Scientist: The target is the bacterial bleomycin resistance protein: MGRTDLSAVGVIRLVPELKVSDLGASRAFYVDALGFEVAYERPEERFVYLDRAGAELMLEEIQSNDRVEVAPLERPFGRGVNLQIECPGGLSELLESLDRHGVMPFLPLEDRWYRRGSTELGNRQVWIQDPDGYLLRFFEDLGQRSVAGEEPHL

The starting minibinder is: MKIFRLTAYIAVGGEPAVIIKIVESTSVDALVEAAKEITEEKKKEVGDEDLTLGEVMAINDNLFYMASTPYKNEDGEIAYLTFKIARIA

Modelled complex:
């Protein structure tokens, strides 16, 4: 059985790669404060692959003349993008870790309901900004509800 | 005896959090009242009659969060007055 055995049901089809200004600092932030684990790394390429309960992402340190750089990066990085990440066990452990590490949420802990057709999907969520400014929106699933005031007629 | 710390801070997108006050107490209720007072002070400072403090969100017995409704700061940016109550002893 190869490396895809017991994970075939959760095959990942998108993995963000974030350019970071200081891989050591970012790796420590994601691992120690946010609870990611290092799946593998290539230090000679200034690269790490992270996994948190099936949410996967890559970090790579900015290098001079990067072949895929379209323009110089300036903080905050990732403007216009945020990464929504489910915490399947809820937010309590994450929030306790943020407290221990002195990381203040970027936006307040909140409950938000987002419409999807005739239902709403509920997120209890917290926004966290990483050392370079990338926005992470961690959430706990609150389930679904019917859109208020929309009752079917006969 | 449990000792809790209230940290009041300003959250503005794209900027580091700015801590504006720290209060310690053995009573979480006393710290919630302090958060209400700090919110009233901010309300007067920015002149926003609709600035109010939201309900306490208890994460567990040792960790609580509260935040104001959004307001515009001096630079015209959307800001939140945010509070964390955490057990420290």
């Amino acid at each position: 059985m190869g490396r895809t055995d017991l994970s075939a049901v959760g095959v990942i089809r998108l993995v963000p790669e974030l350019k970071v200004s200081d891989l050591g600092a970012s790796r420590a932030f994601y691992v120690d404060a946010l609870g990611f684990e290092v799946a593998y790394e290539r230090p000679e390429e200034r690269f790490v692959y992270l996994d948190r309960a099936g949410a996967e992402l890559m970090l790579e340190e900015i290098q001079s003349n990067d072949r895929v750089e379209v323009a110089p990066l300036e903080r905050p990085f990732g403007r216009g993008v945020n990464l929504q990440i489910e915490c399947p066990g809820g937010l309590s452990e994450l929030l306790e870790s943020l407290d221990r590490h002195g990381v203040m949420p970027f936006l307040p802990l909140e409950d938000r309901w987002y419409r999807r057709g005739s239902t709403e999907l509920g997120n209890r969520q917290v926004w966290i900004q990483d050392p370079d400014g990338y926005l992470l929106r961690f959430f706990e699933d609150l389930g679904q509800r019917s859109v208020a005031g929309e009752e079917p007629h006969l | 005896m449990k000792i809790f710390r209230l940290t009041a801070y300003i959250a503005v997108g794209g900027e580091p959090a700015v801590i504006i006050k720290i209060v310690e107490s053995t009573s979480v209720d006393a710290l919630v009242e302090a958060a209400k007072e700090i919110t009233e002070e901010k309300k007067k400072e920015v002149g926003d009659e609709d600035l109010t403090l939201g309900e306490v969100m208890a994460i567990n017995d040792n960790l609580f969060y509260m935040a104001s409704t959004p307001y515009k700061n001096e630079d015209g940016e959307i800001a939140y007055l945010t509070f964390k109550i955490a057990r420290i002893a």

Colleague: All structures and outcomes here are computed predictions, untested by experiment.

Scientist: What happens to binding when the first trial changes binder tyrosine 80 to phenylalanine and lysine 84 to leucine?

Colleague: It likely drops sharply, so the starting design remains our reference. There, Tyr80 rests against target Leu107 and Pro108, and Lys84 forms a salt bridge with target Asp99. The variant cannot be placed reliably on the target. Losing the charge pair may matter, but this trial cannot separate the replacements.

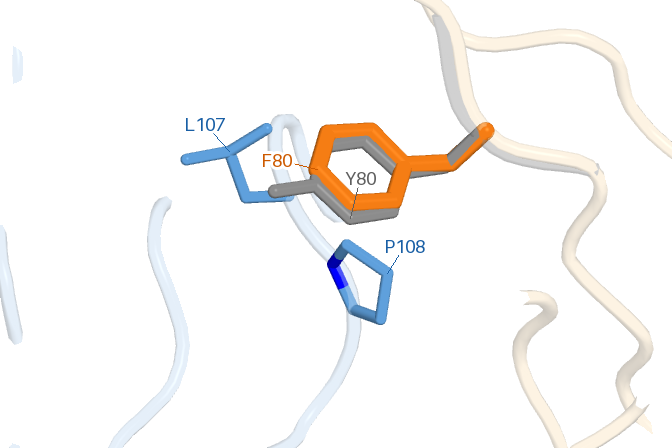
Tyrosine 80 to phenylalanine, overlaid on the earlier pose near target Leu107 and Pro108, with the old side chain gray, the new orange and the target's residues blue. Only one of the repeated predictions is pictured each time, with dashes for its possible hydrogen bonds; the text follows the consensus of the predictions, so the two can differ.

Scientist: Changing binder glycine 13 to tyrosine and glycine 14 to glutamate leaves binding about equal. True or false?

Colleague: False; the variant is predicted to bind better and becomes the reference. Both glycines only graze the target. Now Tyr13 lies against target Phe106 and Leu135, while Glu14 meets target Pro76 and makes a backbone hydrogen bond to target Gln129. Covering hydrophobic surface plausibly helps, though either replacement could be responsible.

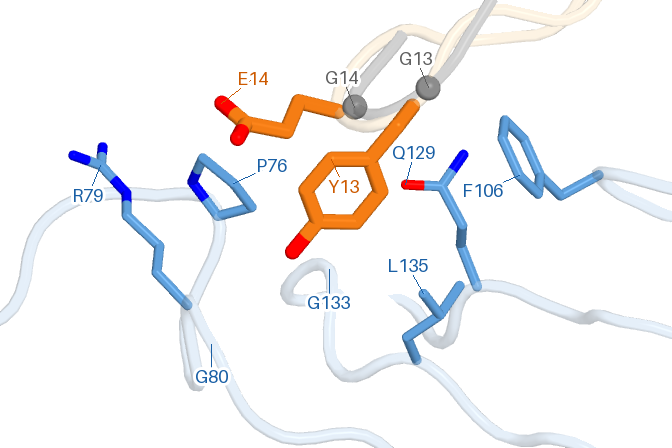
Glycine 13 to tyrosine and glycine 14 to glutamate, with target Pro76, Phe106, Gln129 and Leu135.

Scientist: Is this binder improved by changing its isoleucine 59 to valine?

Colleague: It appears so in the predictions, and Val59 joins the reference. In strand 3, Ile59 touches target Ser92, Leu95 and Leu109. Valine gives up Leu109 but adds a backbone hydrogen bond to Ser92. Perhaps the smaller side chain lets the strand settle against the target's helix.

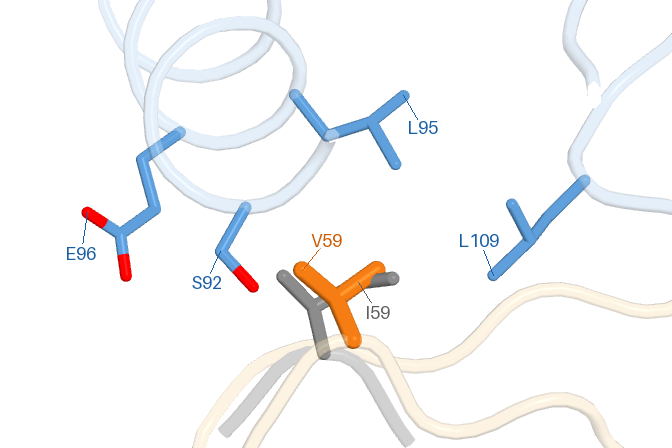
Isoleucine 59 to valine, with target Ser92, Leu95 and Leu109.

Scientist: Does changing binder leucine 63 to arginine improve recognition of the target?

Colleague: No, predicted recognition worsens greatly, so leucine stays. From strand 4, Leu63 nestles against target Leu95, Glu96 and Asp99. Arginine gains a salt bridge to Asp99, but binder Val59 and Asn60 lose their hydrogen bonds to that helix. The long, charged side chain seems to disturb its neighbours' fit.

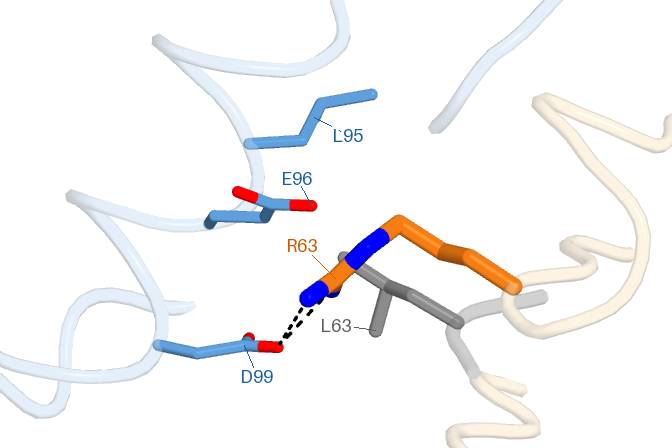
Leucine 63 to arginine, with target Leu95, Glu96 and Asp99.

Scientist: Better, worse or a tie: binder alanine 58 to isoleucine with leucine 63 to histidine?

Colleague: Worse, by prediction, and neither is kept. Position 58 hardly reaches the target either way. His63 retains leucine's partners and adds a hydrogen bond to target Glu96, while binder Tyr13 loses one to the backbone of target Gly133. A polar ring may suit target Leu95 less well, but the replacements' effects are entangled.

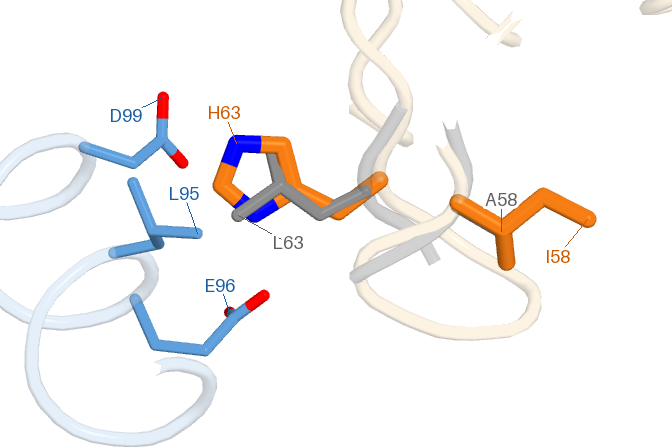
Leucine 63 to histidine and alanine 58 to isoleucine, with target Leu95, Glu96 and Asp99.

Scientist: Does changing its tyrosine 13 to leucine make the binder stickier?

Colleague: No, it is modelled as about equally sticky, and the reference keeps tyrosine. Leucine still touches target Phe106, Gln129 and Leu135, but lacks the contact with target Pro76 and the hydrogen bond to target Gly133. That suggests hydrophobic coverage is what counts at this loop position.

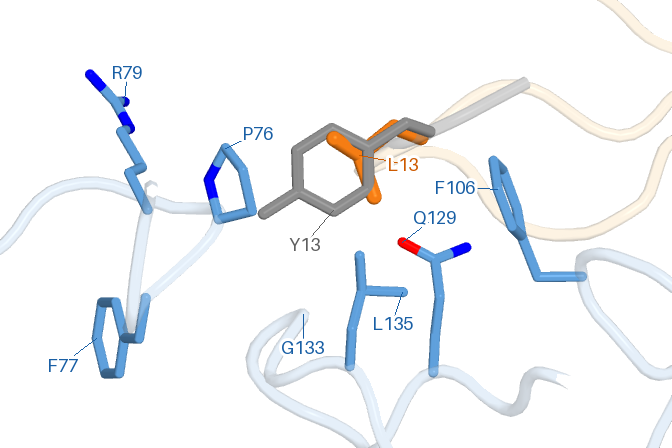
Tyrosine 13 to leucine, with target Pro76, Phe106, Gly133 and Leu135.

Scientist: What happens to binding on changing binder lysine 84 to tryptophan?

Colleague: It likely falls steeply, so lysine stays. From strand 6, Lys84 pairs with target Asp99 and leans on target Met104. Tryptophan is bulky and uncharged, which may spoil that arrangement, but the variant has no dependable binding geometry from which to read new contacts.

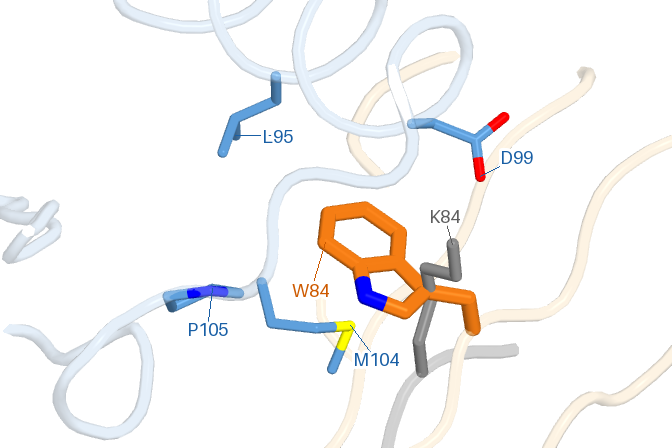
Lysine 84 to tryptophan, with target Asp99 and Met104.

Scientist: A binder changing alanine 11 to isoleucine and asparagine 60 to aspartate binds about as well as the reference. True or false?

Colleague: False; it is predicted to bind far worse and is set aside. The binder shifts on the target. Ala11 touches target Phe106, whereas Ile11 meets target Met104 and Pro108. Asn60 hydrogen-bonds to target Glu96, whereas Asp60 turns to target Ser92. Crowding at position 11, repulsion between Asp60 and Glu96, or both could explain the loss.

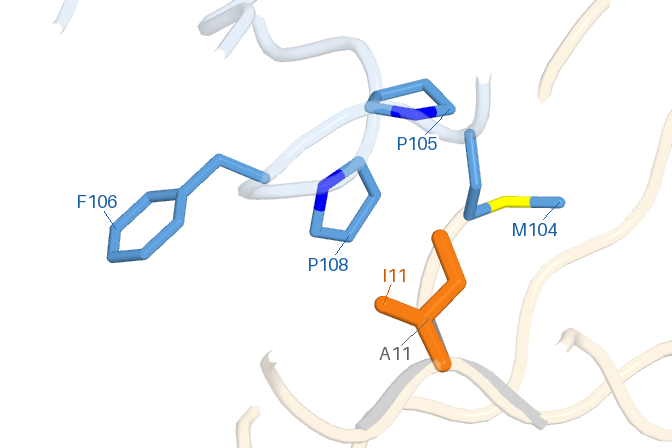
Alanine 11 to isoleucine, with the old binder overlaid on the new pose near target Met104, Phe106 and Pro108.

Scientist: Is the binder improved by returning its glutamate 14 to glycine?

Colleague: It appears so; predicted binding improves, making this the reference. Glycine loses the contact with target Pro76 but keeps the backbone hydrogen bond to target Gln129. Binder Val12 gains its own backbone bond to Gln129, and binder Thr7 reaches target Met104, although Tyr13 loses its bond to target Gly133. Glycine's flexibility may help the loop fit, and Tyr13 now looks the likelier source of the earlier joint gain.

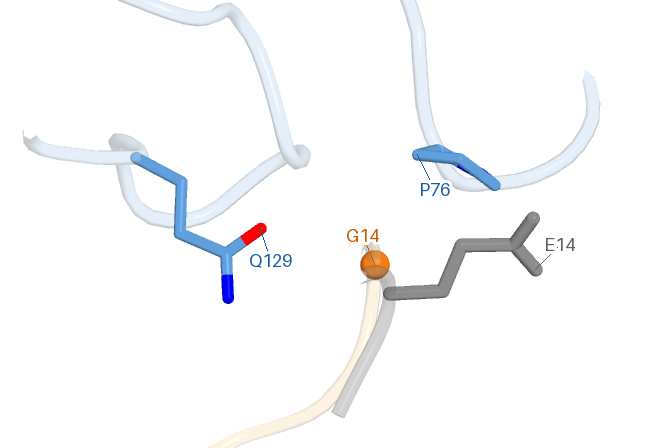
Glutamate 14 to glycine, with target Pro76 and Gln129.

Scientist: Does changing binder alanine 11 to serine improve recognition?

Colleague: No, computed recognition is essentially unaffected, and alanine stays. Both residues sit against target Phe106 from strand 1. Serine adds a hydrogen bond to that residue's backbone, while binder Val12 loses its bond to target Gln129. The two effects may cancel.

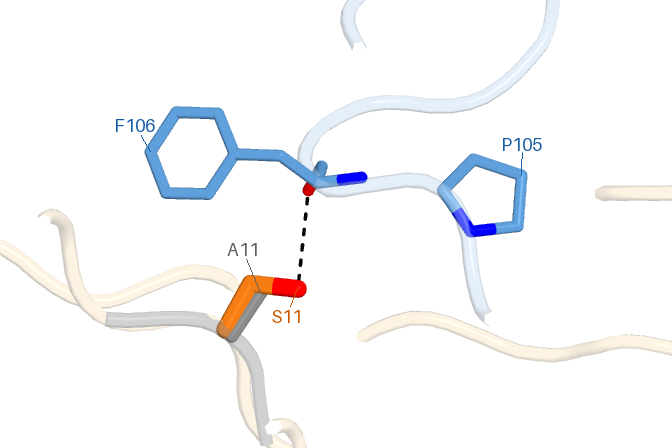
Alanine 11 to serine, with target Pro105 and Phe106.

Scientist: How would you tag binder methionine 57 to tryptophan: better, worse or tie?

Colleague: A predicted tie, so the reference stands. Met57, in strand 3, contacts target Leu109 and Glu110. Tryptophan keeps both, extends to target Asp111 and Arg124, and hydrogen-bonds to the Leu109 backbone. The extra contacts bring no evident benefit, perhaps because covering charged groups displaces favorably bound water.

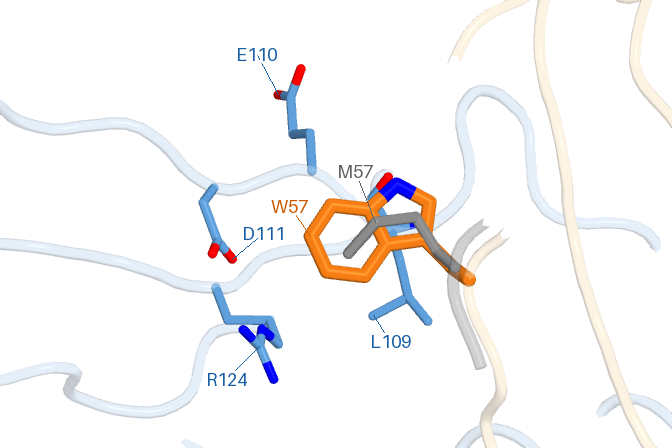
Methionine 57 to tryptophan, with target Leu109, Glu110, Asp111 and Arg124.

Scientist: Is the binder stickier after changing its leucine 63 to valine?

Colleague: No, it is expected to be much less sticky, and leucine is retained. Leucine spans target Leu95, Glu96 and Asp99, while valine only brushes Asp99. Binder Val59 also loses contact with target Ser92. Valine is hydrophobic too, but apparently too short to fill this space.

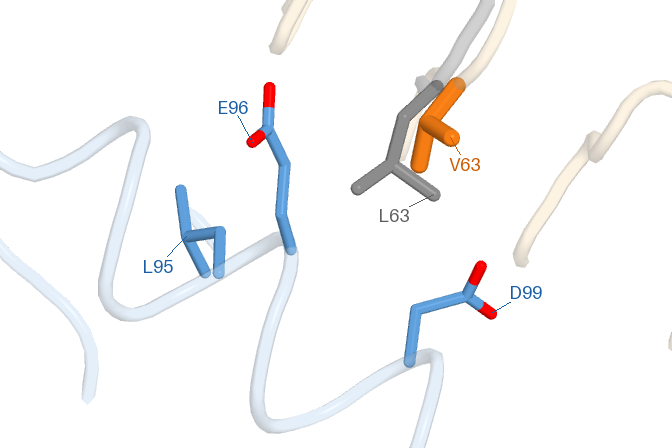
Leucine 63 to valine, with target Leu95, Glu96 and Asp99.

Scientist: What happens to binding with binder tyrosine 9 to valine and lysine 84 to asparagine?

Colleague: It likely goes down, so neither carries forward. Both positions still touch target Met104. However, Val9 lacks tyrosine's hydrogen bond to the backbone of target Pro105, and Asn84 offers target Asp99 a hydrogen bond in place of a salt bridge. Either replacement could contribute.

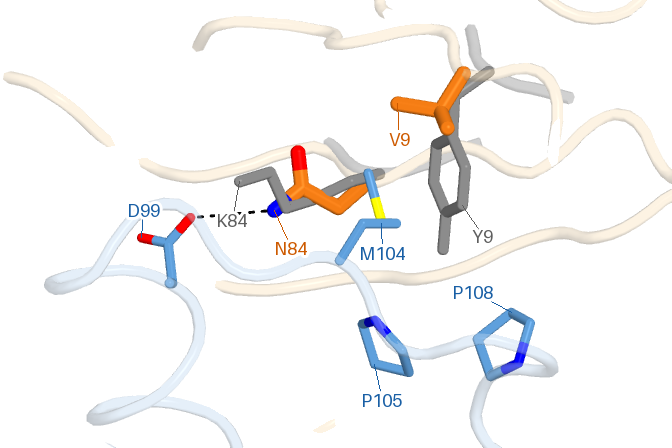
Lysine 84 to asparagine and tyrosine 9 to valine, with target Asp99, Met104 and Pro105.

Scientist: Changing binder tyrosine 9 to phenylalanine leaves binding about equal. True or false?

Colleague: True, as modelled, and the reference is unchanged. The ring still rests on target Met104, while the hydrogen bond to target Pro105 goes with the hydroxyl. That bond seems dispensable, so the previous trial's decline more plausibly reflects losing the ring or lysine's charge.

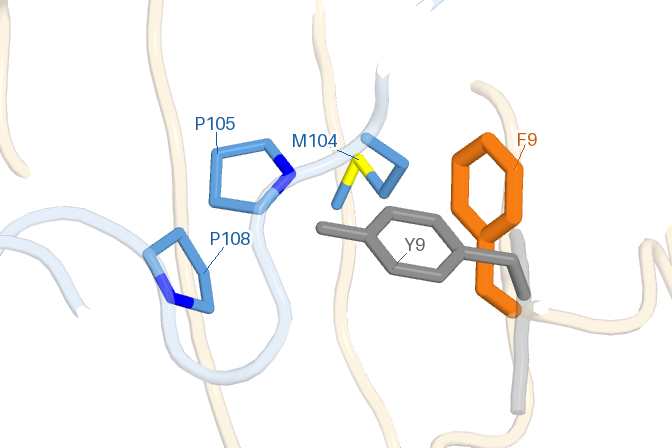
Tyrosine 9 to phenylalanine, with target Met104 and Pro105.

Scientist: Is the binder improved by changing its tyrosine 80 to phenylalanine alone?

Colleague: It appears not; predicted binding holds steady, and tyrosine stays. Either ring lies against target Phe106 and Leu107, so the hydroxyl seems unnecessary. This points to the replacement of binder Lys84 as the trouble in the first trial, though that trial uses an earlier reference.

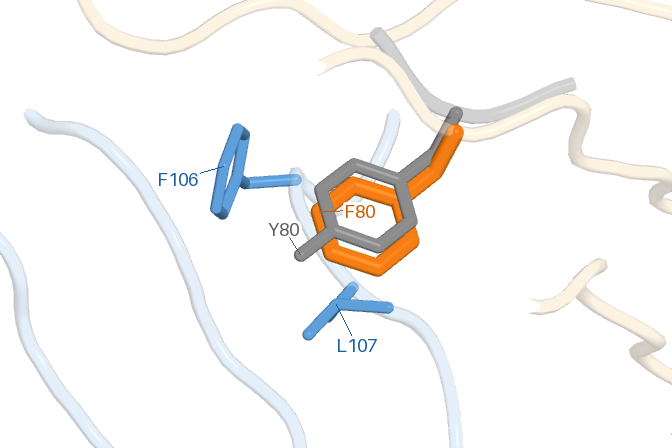
Tyrosine 80 to phenylalanine, with target Phe106 and Leu107.

Scientist: Which design ranks best overall?

Colleague: The one carrying glycine 13 to tyrosine and isoleucine 59 to valine, with glycine back at position 14. It is predicted to bind far better than the start, with a confidently modelled interface.

Its sequence is: MKIFRLTAYIAVYGEPAVIIKIVESTSVDALVEAAKEITEEKKKEVGDEDLTLGEVMAVNDNLFYMASTPYKNEDGEIAYLTFKIARIA

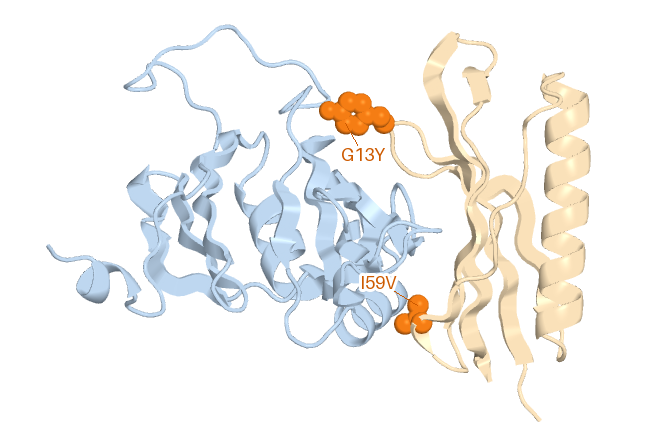
The final complex, with the target pale blue, the binder pale orange and its changed side chains, Tyr13 and Val59, as orange spheres.

Scientist: What does this target want from a binder?

Colleague: Along the target's helix, the predictions favor binder Val59 against Ser92 and Leu95, a neutral Asn60 bonding to Glu96, Leu63 reaching Leu95, and a positive Lys84 pairing with Asp99.

Around target Met104 and Phe106, they favor aromatic rings at binder positions 9 and 80, with hydroxyls optional, and a small residue at 11. The binder's loop does best with tyrosine or leucine at 13, covering target Phe106 and Leu135, and glycine at 14, where the backbone bonds to target Gln129.

They disfavor arginine or valine at binder position 63 and tryptophan at 84. Other uncharged residues at 84, histidine at 63, valine at 9, bulk at 11 and negative charge at 60 are suspect, though seen only in paired replacements. Overall, the predictions reward side chains that fit their sites more consistently than those that merely add contacts.